Designing an antibody against dephospho-CoA kinase

Target, dephospho-CoA kinase: MMLIGLTGGIASGKSLVAEELKRLGAHLIDADEIAREVVKRGLPAYNEIVKEFGEKILNPDKTINRKVLGNIVFSNTELRRRLERITHPKIRKKIDKYIKEIKGRNPDAIIVVDAVG

Starting antibody, with heavy (HC) and light (LC) chains each numbered sequentially: VH: QVQLQESGPGLVKPSETLSLTCTVSGYSIKKLQAWGWIRQPPGKGLEWIGSIIQLFGTYYNPSLKTRVTISVDTSKNQFSLKLSSVTAADTAVYYCARLGAVVIWEGKPRYGAIDIWGQGTMVTVSS VL: QSALTQPPSASGSPGQSVTISCTGTSSNIGGYDDVSWYQQHPGKAPKLMIYEVSERASGVPDRFSGSKSGNTASLTVSGLQAEDEADYYCSSDDDSGNIVFGGGTKLTVL

In silico complex, binder last:
């Protein structure tokens, strides 16, 4: 479900519901934002994506063209699975790191992973 | 410091409703804390009944879901279990519990551990 | 029938080590690192010993350790002492947001 964040999400996951949860003391992790972070130029997921899909998915500045990548994977289940196999381990690792940090500061925490905005 | 104590009738007739209360001391129940009920039939293993996180609602074991209600009364610093239409199979020791930090992911809770258990109360279902 | 499979019993002599297994599926043990172990002496409430597969709860001696490989979690009790004689239960979250338990293992110290 985090594929939307990689391929052209409209919102950052900030909503009136998300702000109210924060006000009440919940800890939010924006999984769509994390999905975009792990594929930034030069990171391991970026390198693997470029190797798998070729440079045709890049903008002139070498960042990932999310619309081009989205067009390739939304209609092709096998390519979507390949993209997910690259990205999901890195996204999960970063989410798990944030969860651990929050639990270290607040062992009674309620942590909400907000996937699709 | 935090203590949980179950209370309620120890004997319930078949087809009636089992009703238990957990009193929390040393800690005020907050909307963002997770609380739960677990049971253990005599000589048998543990079974999770359900949990409540006041802000997100209740989550129940599918095998019991149609018969279970868990609720909170913050004015009394208590949470409660009701189990309807009981049979002899519902005879067990009932524990209330605090669940530690909880991650809500895709609308589903992921519980870390049951870090505080009540003393347990035996409920027998018999005519 | 428990969602997680444990041996019904285990035993060892004082000073020895015993390992208790807890086998599930990819929908619980294999997919999540929310494995916990509880110790229960007769007539008492369970006590949290290990959480998140391998983390010891506060006050738990380091001779208790946990691990997991694939769909199987393990509790190892080394340097067995008479007080370790108890029932031990594993637990995990599952894909549906339930807590599931093993059937329990009675540990006897010989």
């Amino acid at each position: 479900m985090m594929l939307i964040g990689l391929t052209g999400g409209i919102a950052s996951g900030k909503s009136l519901v998300a702000e109210e949860l924060k006000r009440l003391g919940a800890h939010l992790i924006d999984a769509d934002e994390i999905a975009r972070e792990v594929v930034k130029r030069g990171l391991p997921a970026y390198n693997e994506i470029v190797k798998e899909f070729g440079e045709k998915i890049l903008n002139p500045d070498k960042t990932i063209n999310r619309k081009v990548l989205g067009n390739i994977v939304f209609s092709n289940t096998e390519l979507r699975r390949r993209l997910e196999r690259i990205t999901h381990p890195k996204i999960r690792k970063k989410i798990d790191k944030y969860i651990k940090e929050i639990k270290g500061r607040n062992p009674d925490a309620i942590i909400v992973v907000d996937a699709v905005g | 410091q935090v203590q949980l104590q179950e209370s309620g009738p120890g004997l319930v007739k078949p087809s009636e409703t089992l009703s238990l209360t957990c009193t929390v001391s040393g800690y005020s129940i907050k909307k963002l804390q997770a609380w739960g009920w677990i049971r253990q039939p005599p000589g048998k293993g543990l079974e999770w009944i359900g949990s409540i996180i006041q802000l997100f609602g209740t989550y129940y074991n599918p095998s019991l879901k149609t018969r279970v209600t868990i609720s909170v009364d913050t004015s009394k610093n208590q949470f409660s279990l009701k189990l309807s239409s009981v049979t002899a199979a519902d005879t067990a020791v009932y524990y209330c519990a605090r669940l530690g930090a909880v991650v809500i992911w895709e609308g589903k809770p992921r519980y870390g551990a049951i870090d505080i258990w009540g003393q347990g109360t035996m409920v027998t279902v018999s005519s | 029938q428990s969602a997680l499979t444990q041996p019904p019993s285990a035993s060892g002599s004082p000073g020895q080590s015993v390992t208790i297994s807890c086998t599930g599926t990819s929908s619980n043990i294999g997919g999540y690192d929310d494995v916990s172990w509880y110790q229960q002496h007769p007539g008492k409430a369970p006590k949290l010993m290990i959480y998140e597969v391998s983390e010891r709860a506060s006050g738990v001696p380091d001779r208790f350790s946990g691990s997991k490989s694939g769909n199987t979690a393990s509790l190892t009790v080394s340097g067995l002492q008479a007080e370790d004689e108890a029932d031990y239960y594993c637990s995990s979250d599952d894909d549906s947001g339930n807590i599931v338990f093993g059937g329990g293992t009675k540990l006897t110290v010989l």

All structures here are computed, and every verdict on binding is a prediction rather than a measurement.

In the first trial, HC Ile53→Val with HC Ile104→Pro seems to diminish predicted affinity sharply. HC Ile53 only grazes target Ile110, but HC Ile104, in CDR-H3, packs against target Val112 and forms backbone hydrogen bonds with Ile111 and Val113. Proline lacks an amide hydrogen and could disrupt this strand pairing. The variant has no reliable pose, however, and neither mutation is tested alone.

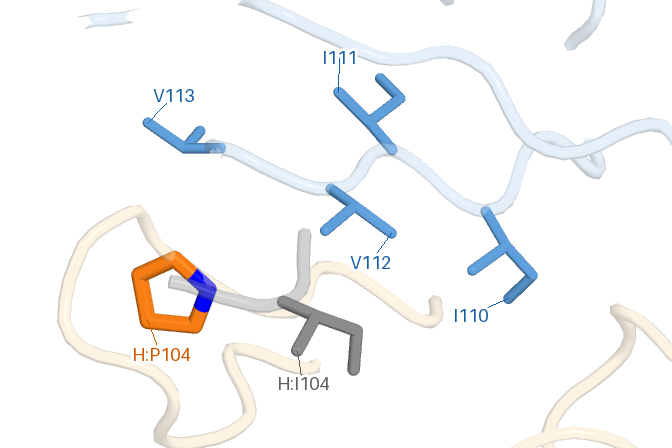
HC Ile104→Pro is overlaid on the earlier pose beside target Ile110 to Val113, with the old side chain gray, the new one orange and the target blue. Here and below, any dashes link polar atoms that lie close in one sampled model; only those that persist from model to model count as bonds in the text.

With HC Ala101→Tyr and HC Glu106→Trp, predicted affinity sinks far below the current lead's. HC Ala101 nestles against target Lys103 and Ala109, its backbone bonded to Pro107, while HC Glu106 just brushes target Val113. A tyrosine may not fit the alanine's space, but this is a guess, since again no trustworthy pose emerges.

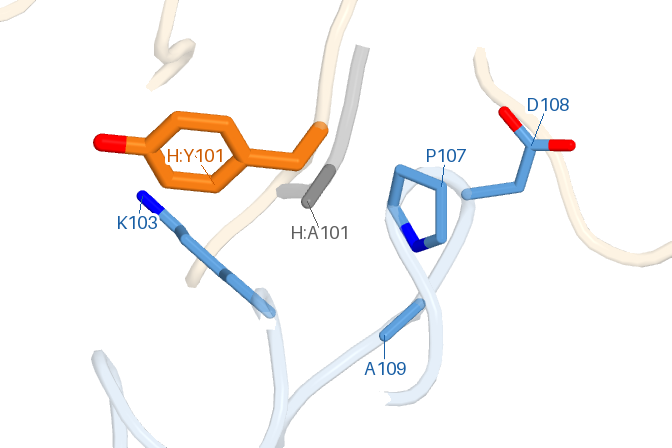
HC Ala101→Tyr is overlaid on the earlier pose near target Lys103, Pro107, Asp108 and Ala109.

HC Ile114→Phe is predicted to improve binding, and the variant becomes the current lead. Neither side chain touches the target consistently, and HC Ile104 loses its packing on target Val112, so contacts do not explain the gain. The ring might help support CDR-H3 from within.

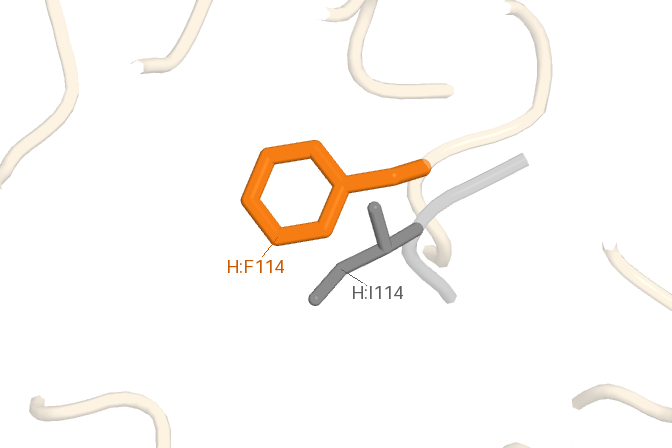
HC Ile114→Phe is shown with no target residue nearby.

HC Leu99→Arg seems to weaken the computed affinity greatly. The leucine skims target Asp108, yet the arginine finds no lasting contact with that acid or any other target residue. HC Ile104 regains target Val112, while HC Ile53 loses its packing on Ile110. These shifts explain little; perhaps a charge at the base of CDR-H3 unsettles the loop.

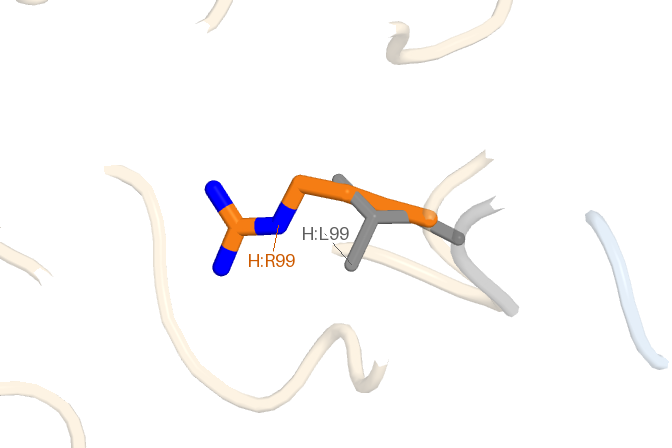
HC Leu99→Arg is shown with no target residue close enough to draw.

The variant with HC Leu55→Trp and HC Arg98→Lys rises above the current lead in modelled affinity, and both mutations are kept. In CDR-H2, the tryptophan rests on target Leu24 as the leucine did, offering a broader nonpolar face. HC Lys98 forms a salt bridge with target Asp108, which the arginine had come to touch only lightly. HC Glu106 also gains a backbone hydrogen bond to target Val113. Either mutation could be responsible.

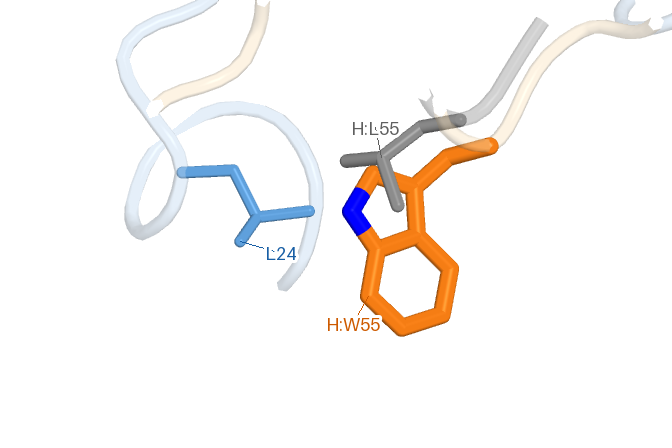
HC Leu55→Trp is shown against target Leu24.

HC Leu32→Arg with LC Tyr32→Trp is expected to make no real difference to binding, and neither is adopted. The CDR-H1 leucine lies against target Leu24, Ala26 and Ile110. The arginine keeps Leu24 and trades the others for Gly25, plausibly using its long aliphatic stem. The LC tryptophan barely reaches target Arg92, where the tyrosine had no stable contact.

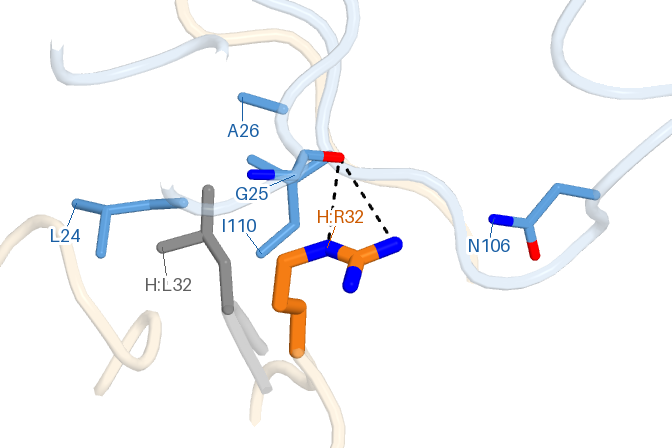
HC Leu32→Arg is shown among target Leu24, Gly25, Ala26, Asn106 and Ile110.

HC Tyr27→Val with HC Phe56→Asn seems to leave predicted affinity intact, so the current lead stands. The valine gives up a hydrogen bond to target Asp108, and the asparagine loses the ring's packing on target Leu6, Leu21, Ile110 and Val112. HC Trp55 picks up target Leu21, which may compensate in part. Even a well-packed residue can be dispensable in the predictions.

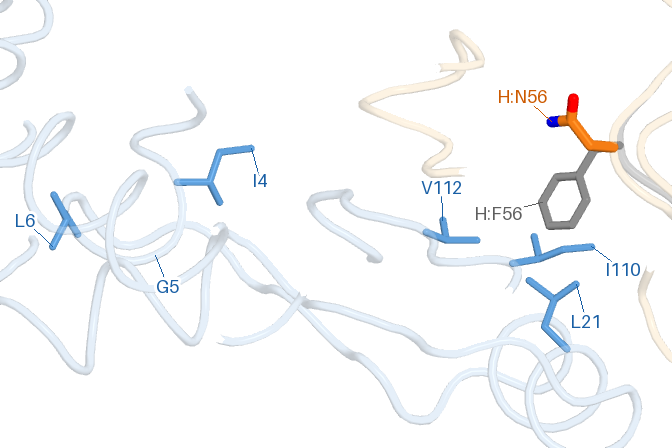
HC Phe56→Asn is shown near target Ile4, Leu6, Leu21, Ile110 and Val112.

The computed affinity of the HC Val102→Met, LC Asp95→Asn variant stays about level with the current lead's. Methionine preserves the valine's backbone hydrogen bonds to target Ala109 and Ile111 and its packing on Ile110. LC position 95 makes no steady contact in either form. Both mutations are set aside.

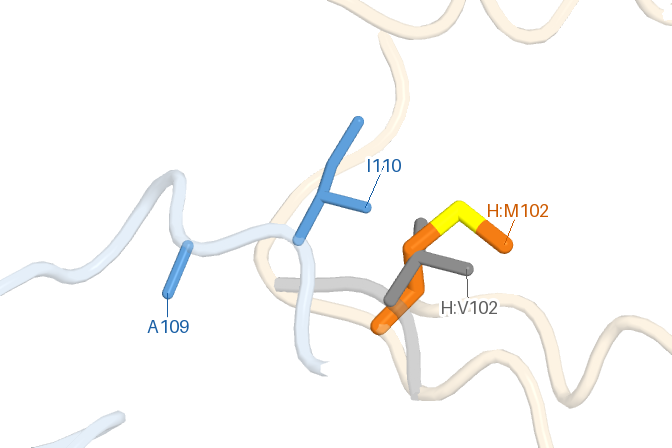
HC Val102→Met is shown beside target Ala109 and Ile110.

HC Val102→Ile is predicted to have little effect on binding, and the valine stays. The same backbone bonds and packing on target Ile110 persist. Together with the previous trial, this suggests that the main chain does the work here and that several aliphatic side chains will serve.

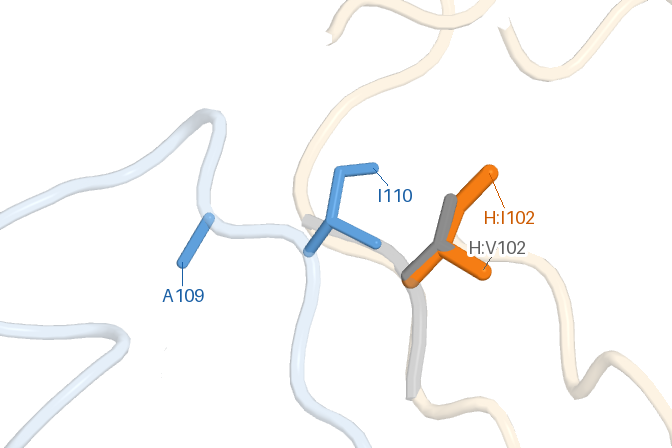
HC Val102→Ile is shown beside target Ala109 and Ile110.

HC Ala34→Met with HC Glu106→Phe seems to enhance modelled affinity, and the pair enters the current lead. The alanine scarcely reaches target Ile110, whereas the longer methionine packs on both Ile110 and Asp108. HC Phe106 keeps the glutamate's backbone bond to target Val113 and exchanges packing on Ala115 for Ala31, Val113 and Asp114. Removing a negative charge near that aspartate may also help, although the two mutations cannot be credited separately. An aromatic ring is evidently acceptable here, which casts more suspicion on HC Ala101→Tyr in the second trial.

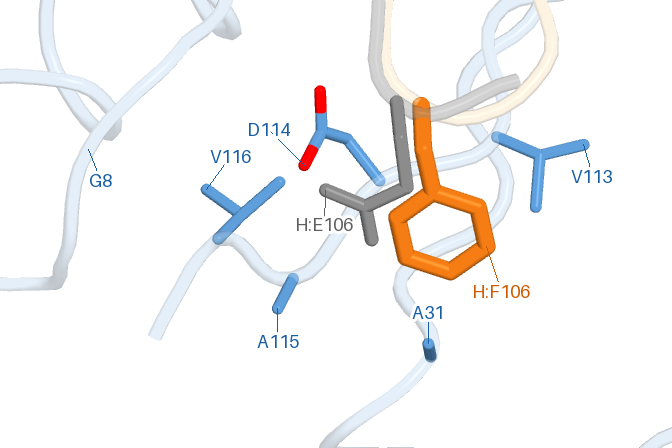
HC Glu106→Phe is shown near target Ala31, Val113, Asp114 and Ala115.

With HC Gly57→Phe and HC Trp105→Gln, predicted affinity falls below the current lead's. The tryptophan spans target Val113 and the helix residues Arg92, Ile95 and Ile99, but glutamine retains only Val113. The phenylalanine packs on target Leu21, where glycine had only grazed Leu3. The pose also shifts, taking HC Met34 off target Asp108 and Ile110. Either the lost ring or the added bulk could be the cause.

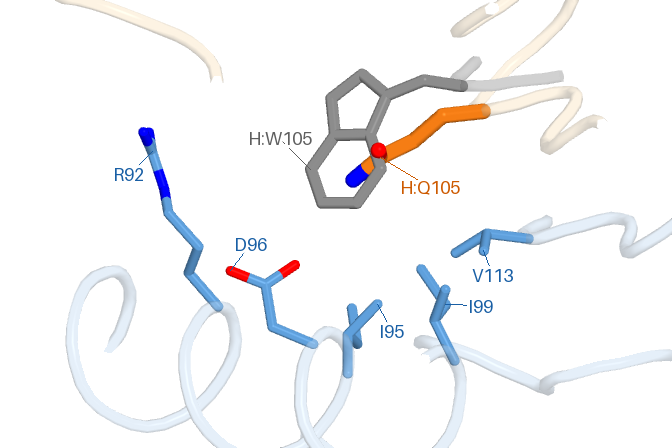
HC Trp105→Gln is shown near target Arg92, Ile95, Asp96, Ile99 and Val113.

HC Leu32→Tyr is expected to leave binding much as it is and is not kept. The leucine now sits against target Asp108 and Ile110. The tyrosine holds only Asp108, to which HC Tyr27 gains a hydrogen bond. As with arginine earlier, the position appears tolerant.

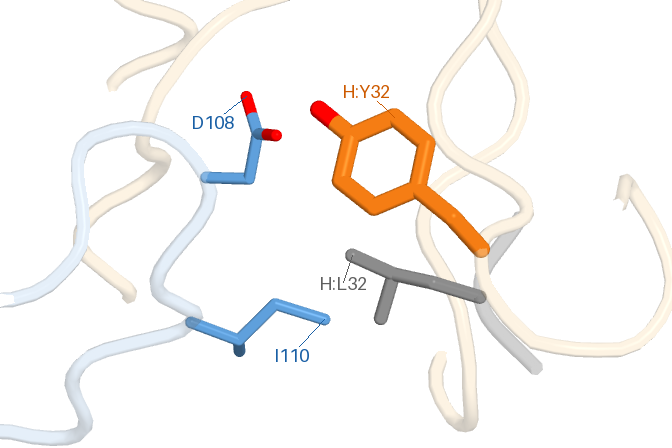
HC Leu32→Tyr is shown beside target Asp108 and Ile110.

HC Gln33→Met with HC Trp105→Thr seems to reduce the computed affinity severely. HC position 33 loses only a faint touch on target Met1. Threonine, like glutamine before it, keeps target Val113 but abandons the helix, while HC Ile104 loses target Val112 and HC Phe106 loses Ala31. Both replacements of the tryptophan accompany a decline, suggesting that its large ring anchors the loop, though neither is tested alone.

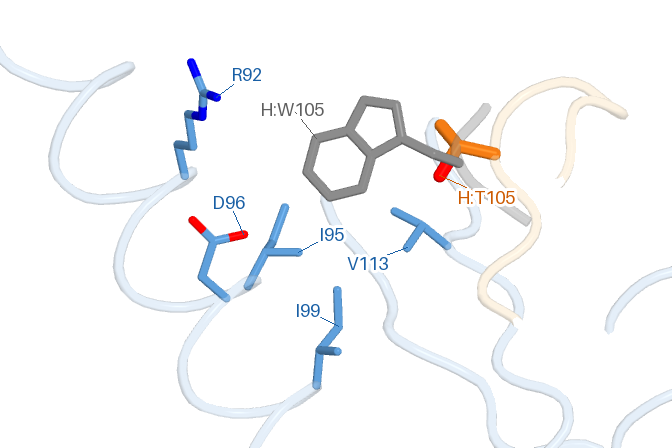
HC Trp105→Thr is shown near target Arg92, Ile95, Asp96, Ile99 and Val113.

The LC Glu55→Trp variant roughly matches the current lead in modelled affinity and does not replace it. The CDR-L2 tryptophan packs on target Lys100, which the glutamate hardly touches. Covering a flexible surface lysine may simply be worth little.

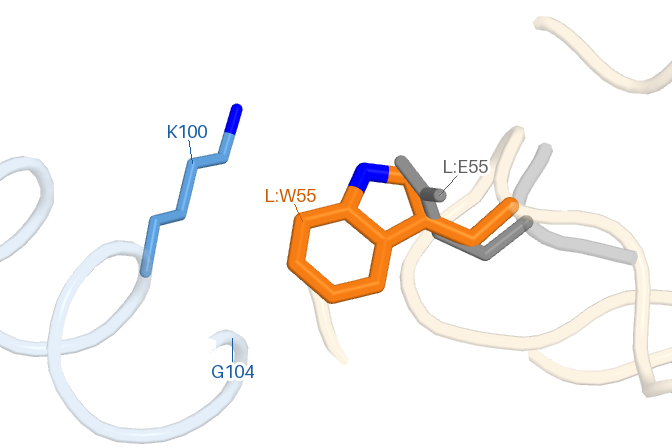
LC Glu55→Trp is shown near target Lys100 and Gly104.

HC Gln33→Ser with HC Ile53→Tyr is predicted to impair binding. Their marginal contacts with target Met1 and Ile110, respectively, disappear. HC Leu32 and HC Met34 also lose target Asp108, and HC Gln54 loses Ile110. The mutated positions may therefore help to place their neighbors, though their separate effects are unknown.

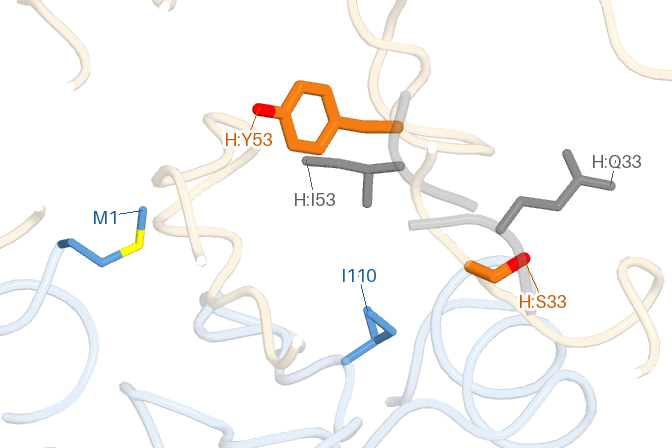
HC Ile53→Tyr and HC Gln33→Ser are shown with target Met1 and Ile110.

The best design overall carries HC Ala34→Met, Leu55→Trp, Arg98→Lys, Glu106→Phe and Ile114→Phe. It has a confidently modelled interface and is predicted to bind far better than the starting antibody.

Final sequence: VH: QVQLQESGPGLVKPSETLSLTCTVSGYSIKKLQMWGWIRQPPGKGLEWIGSIIQWFGTYYNPSLKTRVTISVDTSKNQFSLKLSSVTAADTAVYYCAKLGAVVIWFGKPRYGAFDIWGQGTMVTVSS VL: QSALTQPPSASGSPGQSVTISCTGTSSNIGGYDDVSWYQQHPGKAPKLMIYEVSERASGVPDRFSGSKSGNTASLTVSGLQAEDEADYYCSSDDDSGNIVFGGGTKLTVL

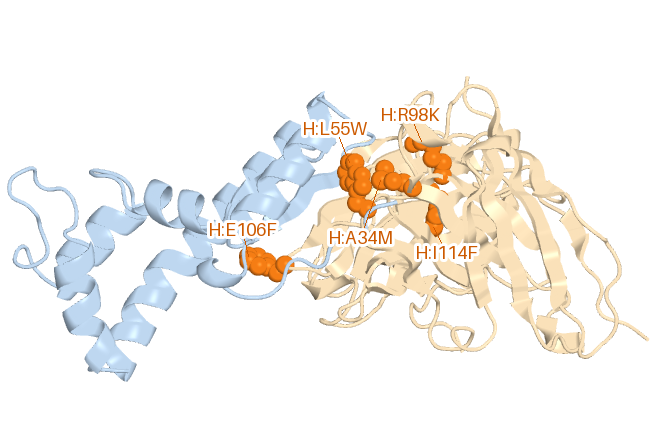
The final complex has the target in pale blue, the antibody in pale orange and the mutated side chains as orange spheres.

For this target, the predictions favor a CDR-H3 whose backbone, at HC 101, 102, 104 and 106, pairs with the stretch from target Pro107 to Val113. The preferred side chains are small at HC 101, aliphatic at HC 102 to 104, tryptophan at HC 105 to reach the helix, and phenylalanine at HC 106 and 114. Around the loop, the favored design covers target Ile110 and Leu24 with HC Met34 and Trp55, and meets target Asp108 and Lys103 with the opposite charges of HC Lys98 and LC Glu52. HC 32, 56 and 102 appear forgiving, and the LC mutations tried add nothing.

The predictions argue against arginine at HC 99. More tentatively, because these mutations came in pairs, they disfavor proline at HC 104, bulk at HC 53, 57 or 101, replacing HC Gln33, and smaller polar residues in place of HC Trp105.